Designing a nanobody against Edaphobacter acetolactate synthase

A histidine, its ring able to give or accept a hydrogen bond, marks the site studied here on acetolactate synthase from Edaphobacter. It shares a surface made mostly of strands with valines, arginines and glutamates. The binder is a 124-residue nanobody. Every structure and binding outcome below comes from computation, and none has been measured in the laboratory.

The target, possibly a single domain of the enzyme: MVWTYRITAVARPRLVMRLAQVYDQHLLEIDRMSIVRERDVTAVRIEVQCDEYLAHRIHAKLYRLTDIAHVELSNAQEGIVSEGDIPSPNAPSQFDPMTPQP

The starting nanobody: QVQLQESGGGLVQTGGSLRLSCKASGRTFSKDSFAWSRQAPGKQREFVASIWYKGGSTYYSGSVKGRFTVSRDNAKETVYLQMNDLKPEDSAVYYCAAIVPAPGGPWGPLAIYWGRGTQVTVSS

Predicted structure:
Amino acid sequence: MVWTYRITAVARPRLVMRLAQVYDQHLLEIDRMSIVRERDVTAVRIEVQCDEYLAHRIHAKLYRLTDIAHVELSNAQEGIVSEGDIPSPNAPSQFDPMTPQP
Amino acid sequence: QVQLQESGGGLVQTGGSLRLSCKASGRTFSKDSFAWSRQAPGKQREFVASIWYKGGSTYYSGSVKGRFTVSRDNAKETVYLQMNDLKPEDSAVYYCAAIVPAPGGPWGPLAIYWGRGTQVTVSS
Repeated sequence: MVWTYRITAVARPRLVMRLAQVYDQHLLEIDRMSIVRERDVTAVRIEVQCDEYLAHRIHAKLYRLTDIAHVELSNAQEGIVSEGDIPSPNAPSQFDPMTPQP
Repeated sequence: QVQLQESGGGLVQTGGSLRLSCKASGRTFSKDSFAWSRQAPGKQREFVASIWYKGGSTYYSGSVKGRFTVSRDNAKETVYLQMNDLKPEDSAVYYCAAIVPAPGGPWGPLAIYWGRGTQVTVSS
């Protein structure tokens, strides 16, 4: 399943490497990545292939990183998938996708 | 292209409040995310706050968290920065930015456009 992450962050040294490390720690290869940095703001798009459970775990890890302001997870598998539409996972009772953290 | 106009800056005493506005035009406002940054004379520009295009998710730098609130009104195409309990170190030019999906589909680069800024001066 193909997943897209849209990330807004404070521009800091090594931010892109820190983002990539999250995927590497889960043995995922990044299929596509685009980066725009303007002054103190960075916007990043990342595409990976993984199951839905892992995609949501990565999403939860990303928004807890220092300097990450926003993370959106979307599925591009259907031709009508809009950014921000994420299928509801069968998540463990401890997982709460409804509460983004600074 | 998006055009951004900040307003609401001025002179205020320590402990006071100001509300900045950022009027955006020239695009579909509801699909854009926004950020506020500030720059004091002789210092590097620093991130202040941001608001996501969907769901009202917000993020704040540590120096302003709890004192500043970012919000948006999609109908008025305007982003706000409510600044409370202002301190002399908050004195700066405040800039609004739009974070915009770039042309070329979902894998084109995002684009970031900056406004011209509004001066905030906090007196002792």

Residues are numbered sequentially along each chain, not by an antibody scheme. Each trial alters the working design, the best so far, and is compared with it. Substitutions are always in the binder.

Trial 1 combines S50K, I51V and Y53F in CDR2. Ser50 hydrogen-bonds to the target's His70, Ile51 grazes it, and Tyr53 packs against and hydrogen-bonds to the target's Arg6 and Glu72. Is this variant a stronger or weaker binder?

Prediction: much weaker. No reliable pose emerges. Removing two hydroxyls and crowding a lysine toward His70 could both hurt, but their effects cannot be separated.

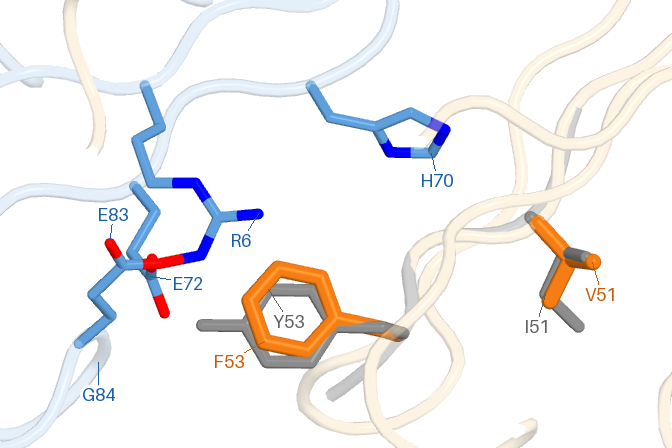
Y53F and I51V overlaid on the earlier pose near target Arg6, His70 and Glu72, with old side chains gray, new ones orange and target residues blue. The close-ups each come from a single predicted structure, whose polar contacts are dashed; a bond that most other predictions lack is treated as absent in the text.

Trial 2 brings W52F in CDR2, with W107F and I112L in CDR3. Trp52 rests on the target's Arg6, His70 and Glu72. Trp107 covers target Thr4, Arg32 and Arg45 through Glu47, while Ile112 lies against target Val36, Glu38 and Val41. Can this variant out-bind the working design?

Prediction: no, it falls far short. Its placement is uncertain. These conservative substitutions reshape three packing surfaces at once, so none can be singled out.

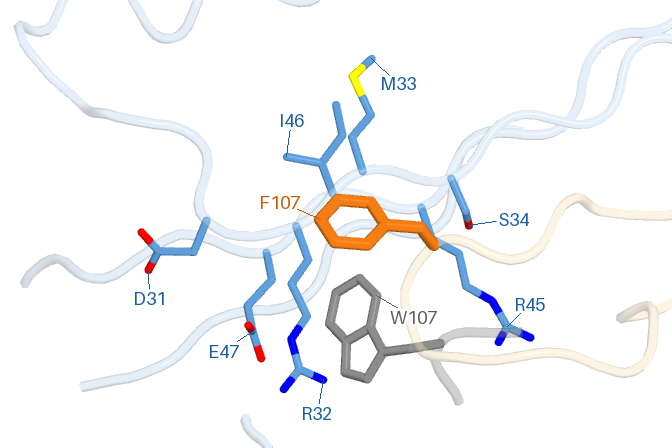
W107F overlaid on the earlier pose near target Arg32, Arg45 and Glu47.

Trial 3 makes I112T alone, at the isoleucine touching the target's Val36, Glu38 and Val41. Does it reduce affinity?

Prediction: yes, sharply. The binder finds no dependable position. Threonine keeps the branching but is smaller and polar, probably a poor partner for two valines.

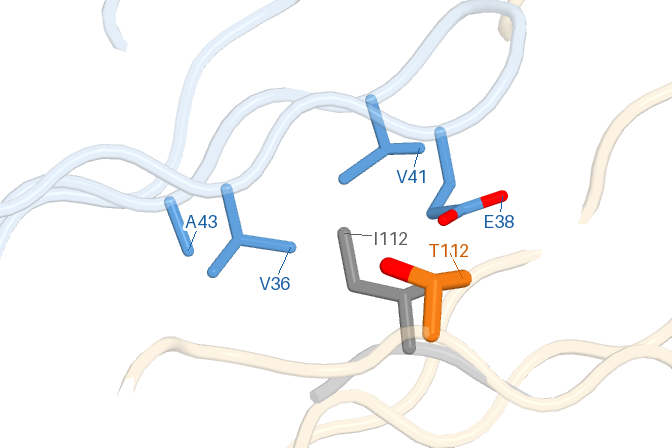
I112T overlaid on the earlier pose near target Val36, Glu38 and Val41.

Trial 4 is L110S. Leu110, in CDR3, packs against the target's Val36, Ala43 and Arg45. Would skipping this variant mean missing a better binder?

Prediction: no, binding declines steeply. The model cannot settle on a complex. Serine likely leaves this largely nonpolar patch uncovered.

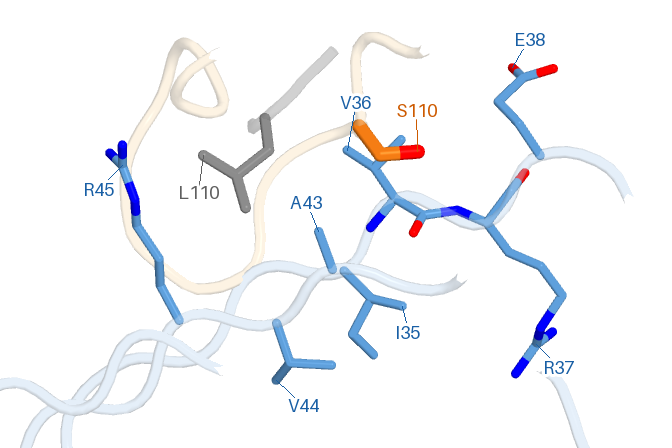
L110S overlaid on the earlier pose near target Val36, Ala43 and Arg45.

Trial 5, Y53R, replaces the tyrosine bonded to the target's Arg6 and Glu72. Would it be expected to raise or lower binding?

Prediction: lower it greatly. No trustworthy pose results. Arginine could pair with Glu72, but it gives up the aromatic ring and may be repelled by Arg6.

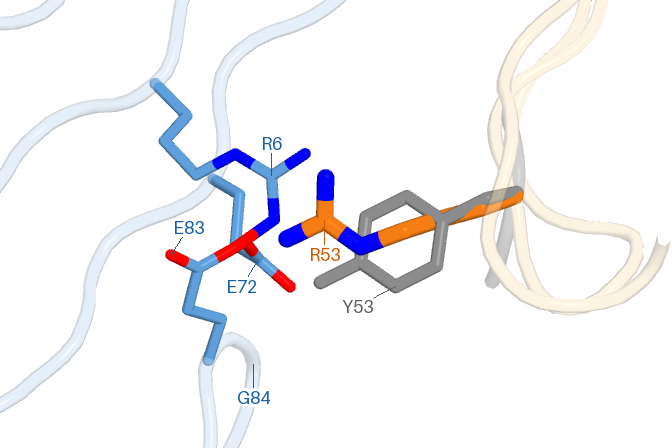
Y53R overlaid on the earlier pose near target Arg6 and Glu72.

Trial 6 is S57G, at a second CDR2 serine that hydrogen-bonds to the target's His70. Is the variant stronger or weaker?

Prediction: far weaker. The docking becomes uncertain. Glycine removes the hydroxyl and may also loosen the loop.

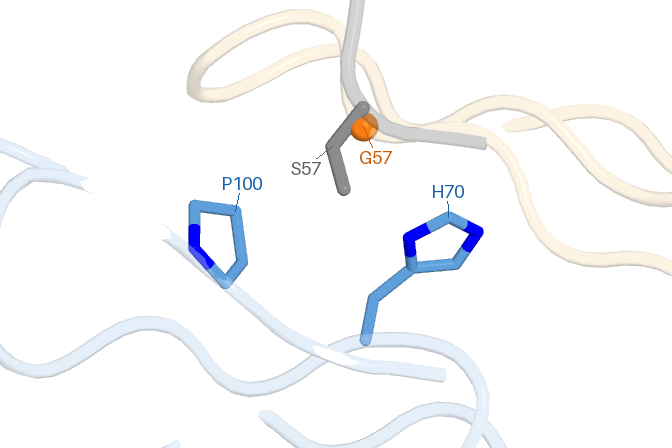
S57G overlaid on the earlier pose near target His70.

Trial 7 tries S50E, at the other serine bonded to the target's His70. Can it out-bind the working design?

Prediction: no, it falls well short. There is no convincing pose. Glutamate can bond to histidine in principle, but this spot may have no room for a long, charged side chain.

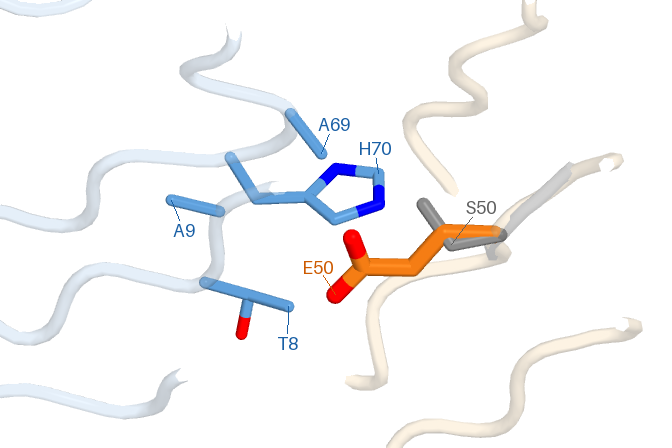
S50E overlaid on the earlier pose near target Thr8, Ala69 and His70.

Trial 8, I112D, returns to the isoleucine on the target's Val36, Glu38 and Val41. Does it reduce affinity?

Prediction: yes, it does. The complex is again poorly defined. Aspartate would put a charge against valines and near another acid. Like threonine, it suggests that this position needs nonpolar bulk, though the contacts do not explain why it costs less.

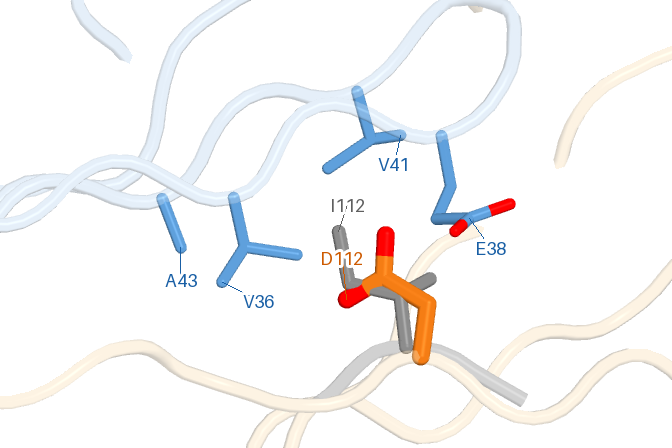
I112D overlaid on the earlier pose near target Val36, Glu38 and Val41.

Trial 9 is G108R. This CDR3 glycine only brushes the target's Ser34 and Arg45. Would leaving the variant out mean missing a better binder?

Prediction: no, binding declines. No pose is well supported. The loop may need glycine's flexibility, or the new charge may sit too near the target's Arg45.

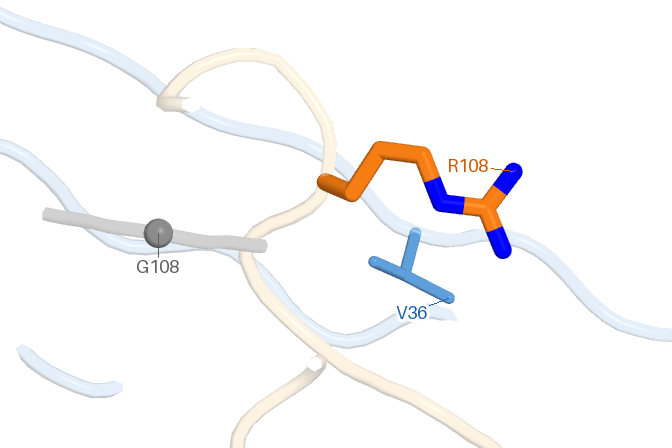
G108R overlaid on the earlier pose near target Val36.

Trial 10 joins T58N and Y59F in CDR2 with L110M. Thr58 skims the target's His70, Tyr59 packs on target Ile68, Ala69 and Pro102, and Leu110 on target Val36, Ala43 and Arg45. Should binding rise or fall?

Prediction: neither, it stays about level, and the starting design is retained. The pose shifts. Asn58 makes no lasting contact, Phe59 meets target Val10, Ile68 and Ala69, and Met110 meets target Arg6 and Ala43. The binder's Trp52 and Tyr53 stop packing on Arg6, and its Ser57 loses the bond to His70. New packing may offset these losses.

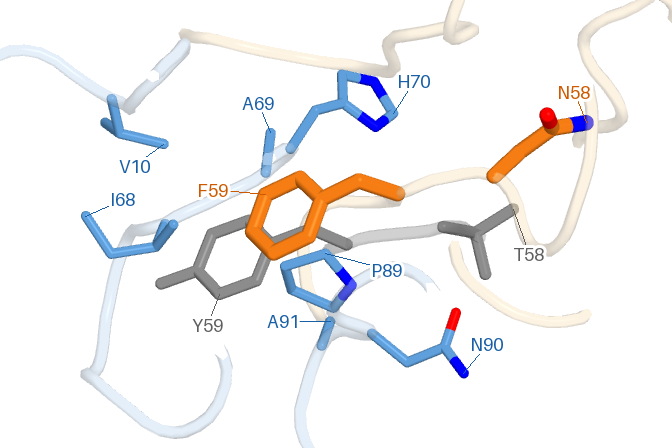
Y59F and T58N near target Val10, Ile68, Ala69 and His70.

Trial 11, L110I, swaps the leucine on the target's Val36, Ala43 and Arg45 for its isomer. Is the variant stronger or weaker?

Prediction: much weaker. It cannot be placed with confidence. Since methionine is tolerated in combination, nonpolar character seems insufficient: reach, without branching next to the backbone, may matter too.

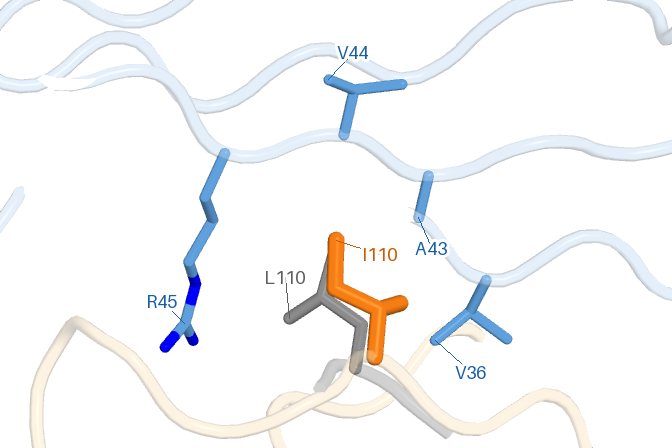
L110I overlaid on the earlier pose near target Val36, Ala43 and Arg45.

Trial 12 is W52G, removing the tryptophan side chain that rests on the target's Arg6, His70 and Glu72. Can it out-bind the working design?

Prediction: yes, by a wide margin, and it becomes the working design. The backbones of binder Gly52 and Ile51 now hydrogen-bond to His70, and that of binder Lys31 to Arg6. Tyr59 adds packing on target Val10. Tyr53 loses its bond to Glu72, while Trp107 leaves target Thr4 and Leu110 leaves target Val36. The bulky ring probably held the binder's backbone away from the target, despite all it touched.

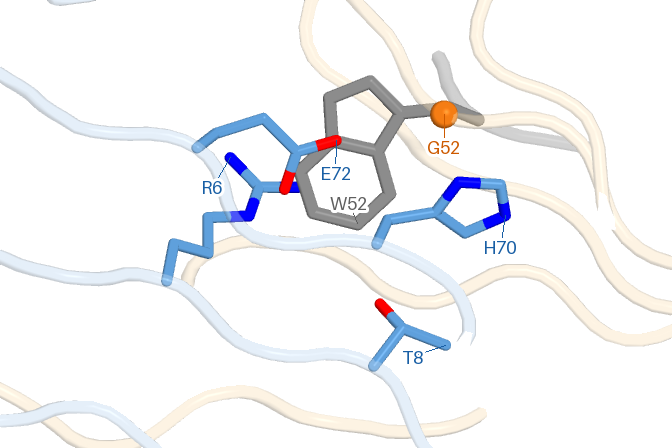
W52G near target Arg6, Thr8, His70 and Glu72.

Trial 13 makes S33L in CDR1, where serine lightly touches the target's Arg6, Thr8 and Glu72. Does it reduce affinity?

Prediction: yes, it reduces it. Leu33 packs on target His70, but the backbone bonds from binder Ile51 and Gly52 vanish, as does Tyr53's packing on Arg6. Leucine seems to put obstructing bulk back beside the histidine.

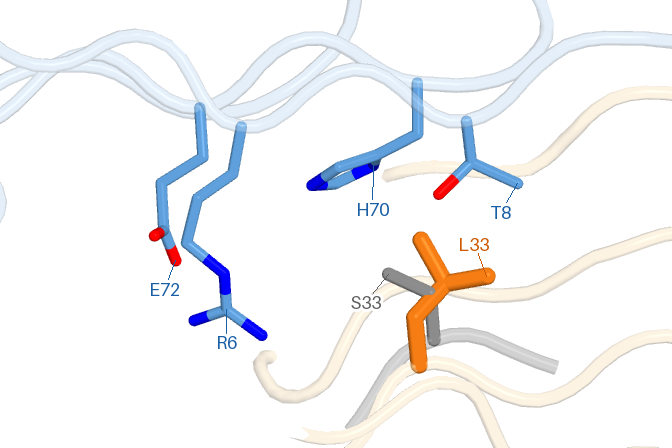
S33L near target Arg6, Thr8, His70 and Glu72.

Trial 14 is L110A. Leu110 now lies against the target's Arg6 and Ala43. Would passing over this variant mean missing a better binder?

Prediction: no, binding drops heavily. No credible pose remains. Alanine, like serine, is probably too short to reach the target's surface.

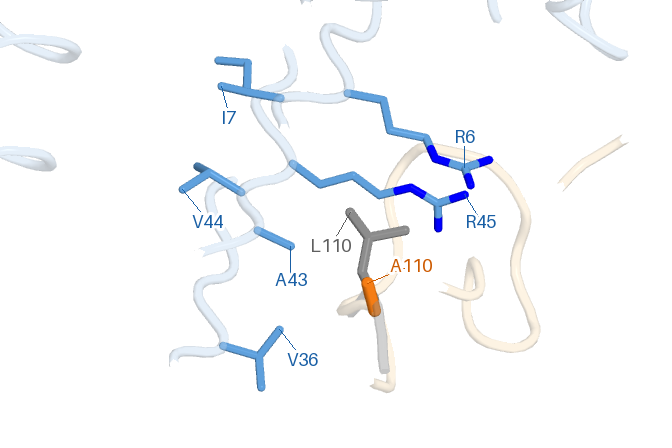
L110A overlaid on the earlier pose near target Arg6, Val36 and Ala43.

Trial 15 combines Y59F, W107Y and P109Y. Tyr59 packs on the target's Val10, Ile68 and Ala69, Trp107 spans target Arg32 through Ser34 and Arg45, and Pro109 grazes target Ser34. Would binding be expected to rise or fall?

Prediction: it falls. In a shifted pose, Phe59 touches target Asp67, Ile68 and Ala69, Tyr109 packs on Ser34, and Tyr107 holds no consistent contact. Losing the tryptophan's broad footprint is a plausible cause, but it is not tested alone.

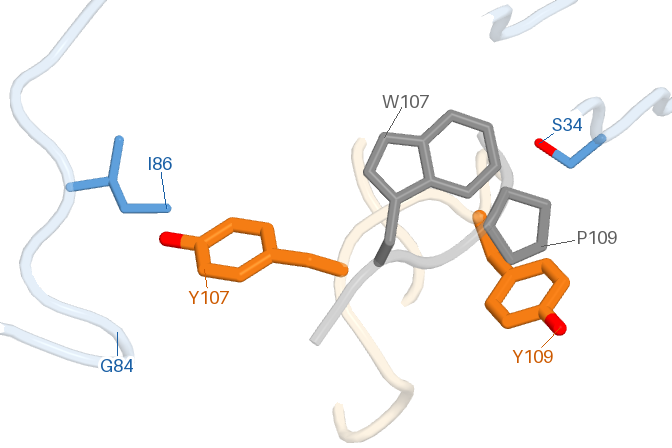
W107Y and P109Y near target Ser34, with the old binder overlaid on the new pose.

Trial 16 brings S33T, G56S and P101E, one in each CDR. Ser33 lightly touches the target's Arg6, Thr8 and Glu72, Gly56 has no regular partner, and Pro101 packs on target Arg6. Is this variant stronger or weaker?

Prediction: stronger, and all three substitutions are carried forward. Glu101 forms salt bridges with the target's Arg6 and Arg45, Thr33 packs on Thr8, and Ser56 stays free of steady contact. As the pose shifts, binder Ile99 reaches target Ala43, and Trp107 and Leu110 gain contacts with target Ser34. The backbone bonds from binder Lys31 and Gly52 are lost, along with Tyr53's packing on Arg6. Charge pairing is an appealing explanation, but the gain belongs to the set.

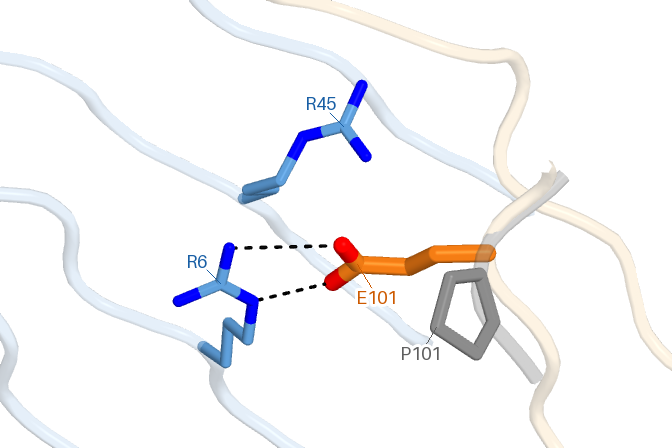
P101E near target Arg6 and Arg45, with the old binder overlaid on the new pose.

The best design overall carries S33T, W52G, G56S and P101E. It is predicted to bind far better than the start, with a confidently modelled interface.

Final sequence: QVQLQESGGGLVQTGGSLRLSCKASGRTFSKDTFAWSRQAPGKQREFVASIGYKGSSTYYSGSVKGRFTVSRDNAKETVYLQMNDLKPEDSAVYYCAAIVEAPGGPWGPLAIYWGRGTQVTVSS

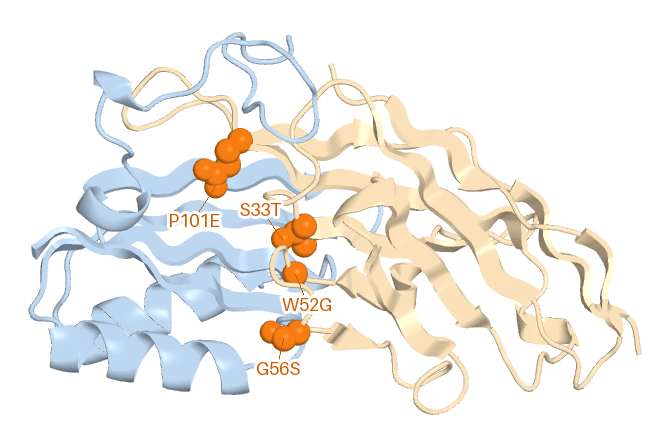
The final complex, target pale blue and binder pale orange, with side chains that differ from the start as orange spheres.

Around the target's His70, the predictions favor small binder residues: serines at 50 and 57 for hydrogen bonding, and glycine at 52. Threonine fits at 33, where leucine appears too large. Tyr53 packs on target Glu72, and an aromatic ring at 59 covers target Val10, Ile68 and Ala69.

The target's Val36, Val41 and Ala43 favor nonpolar partners, supplied by binder Ile99, Leu110 and Ile112. Its Arg6 and Arg45 appear to welcome glutamate at 101, with Trp107 packing broadly nearby and glycine kept at 108. The framework residues Ser37, Arg45, Phe47 and Trp114 contact the target's Glu38 to Val41 stretch, but are untested. The predictions argue against bulk beside His70, arginine at 53 or 108, polar residues at 112, and short side chains or isoleucine at 110.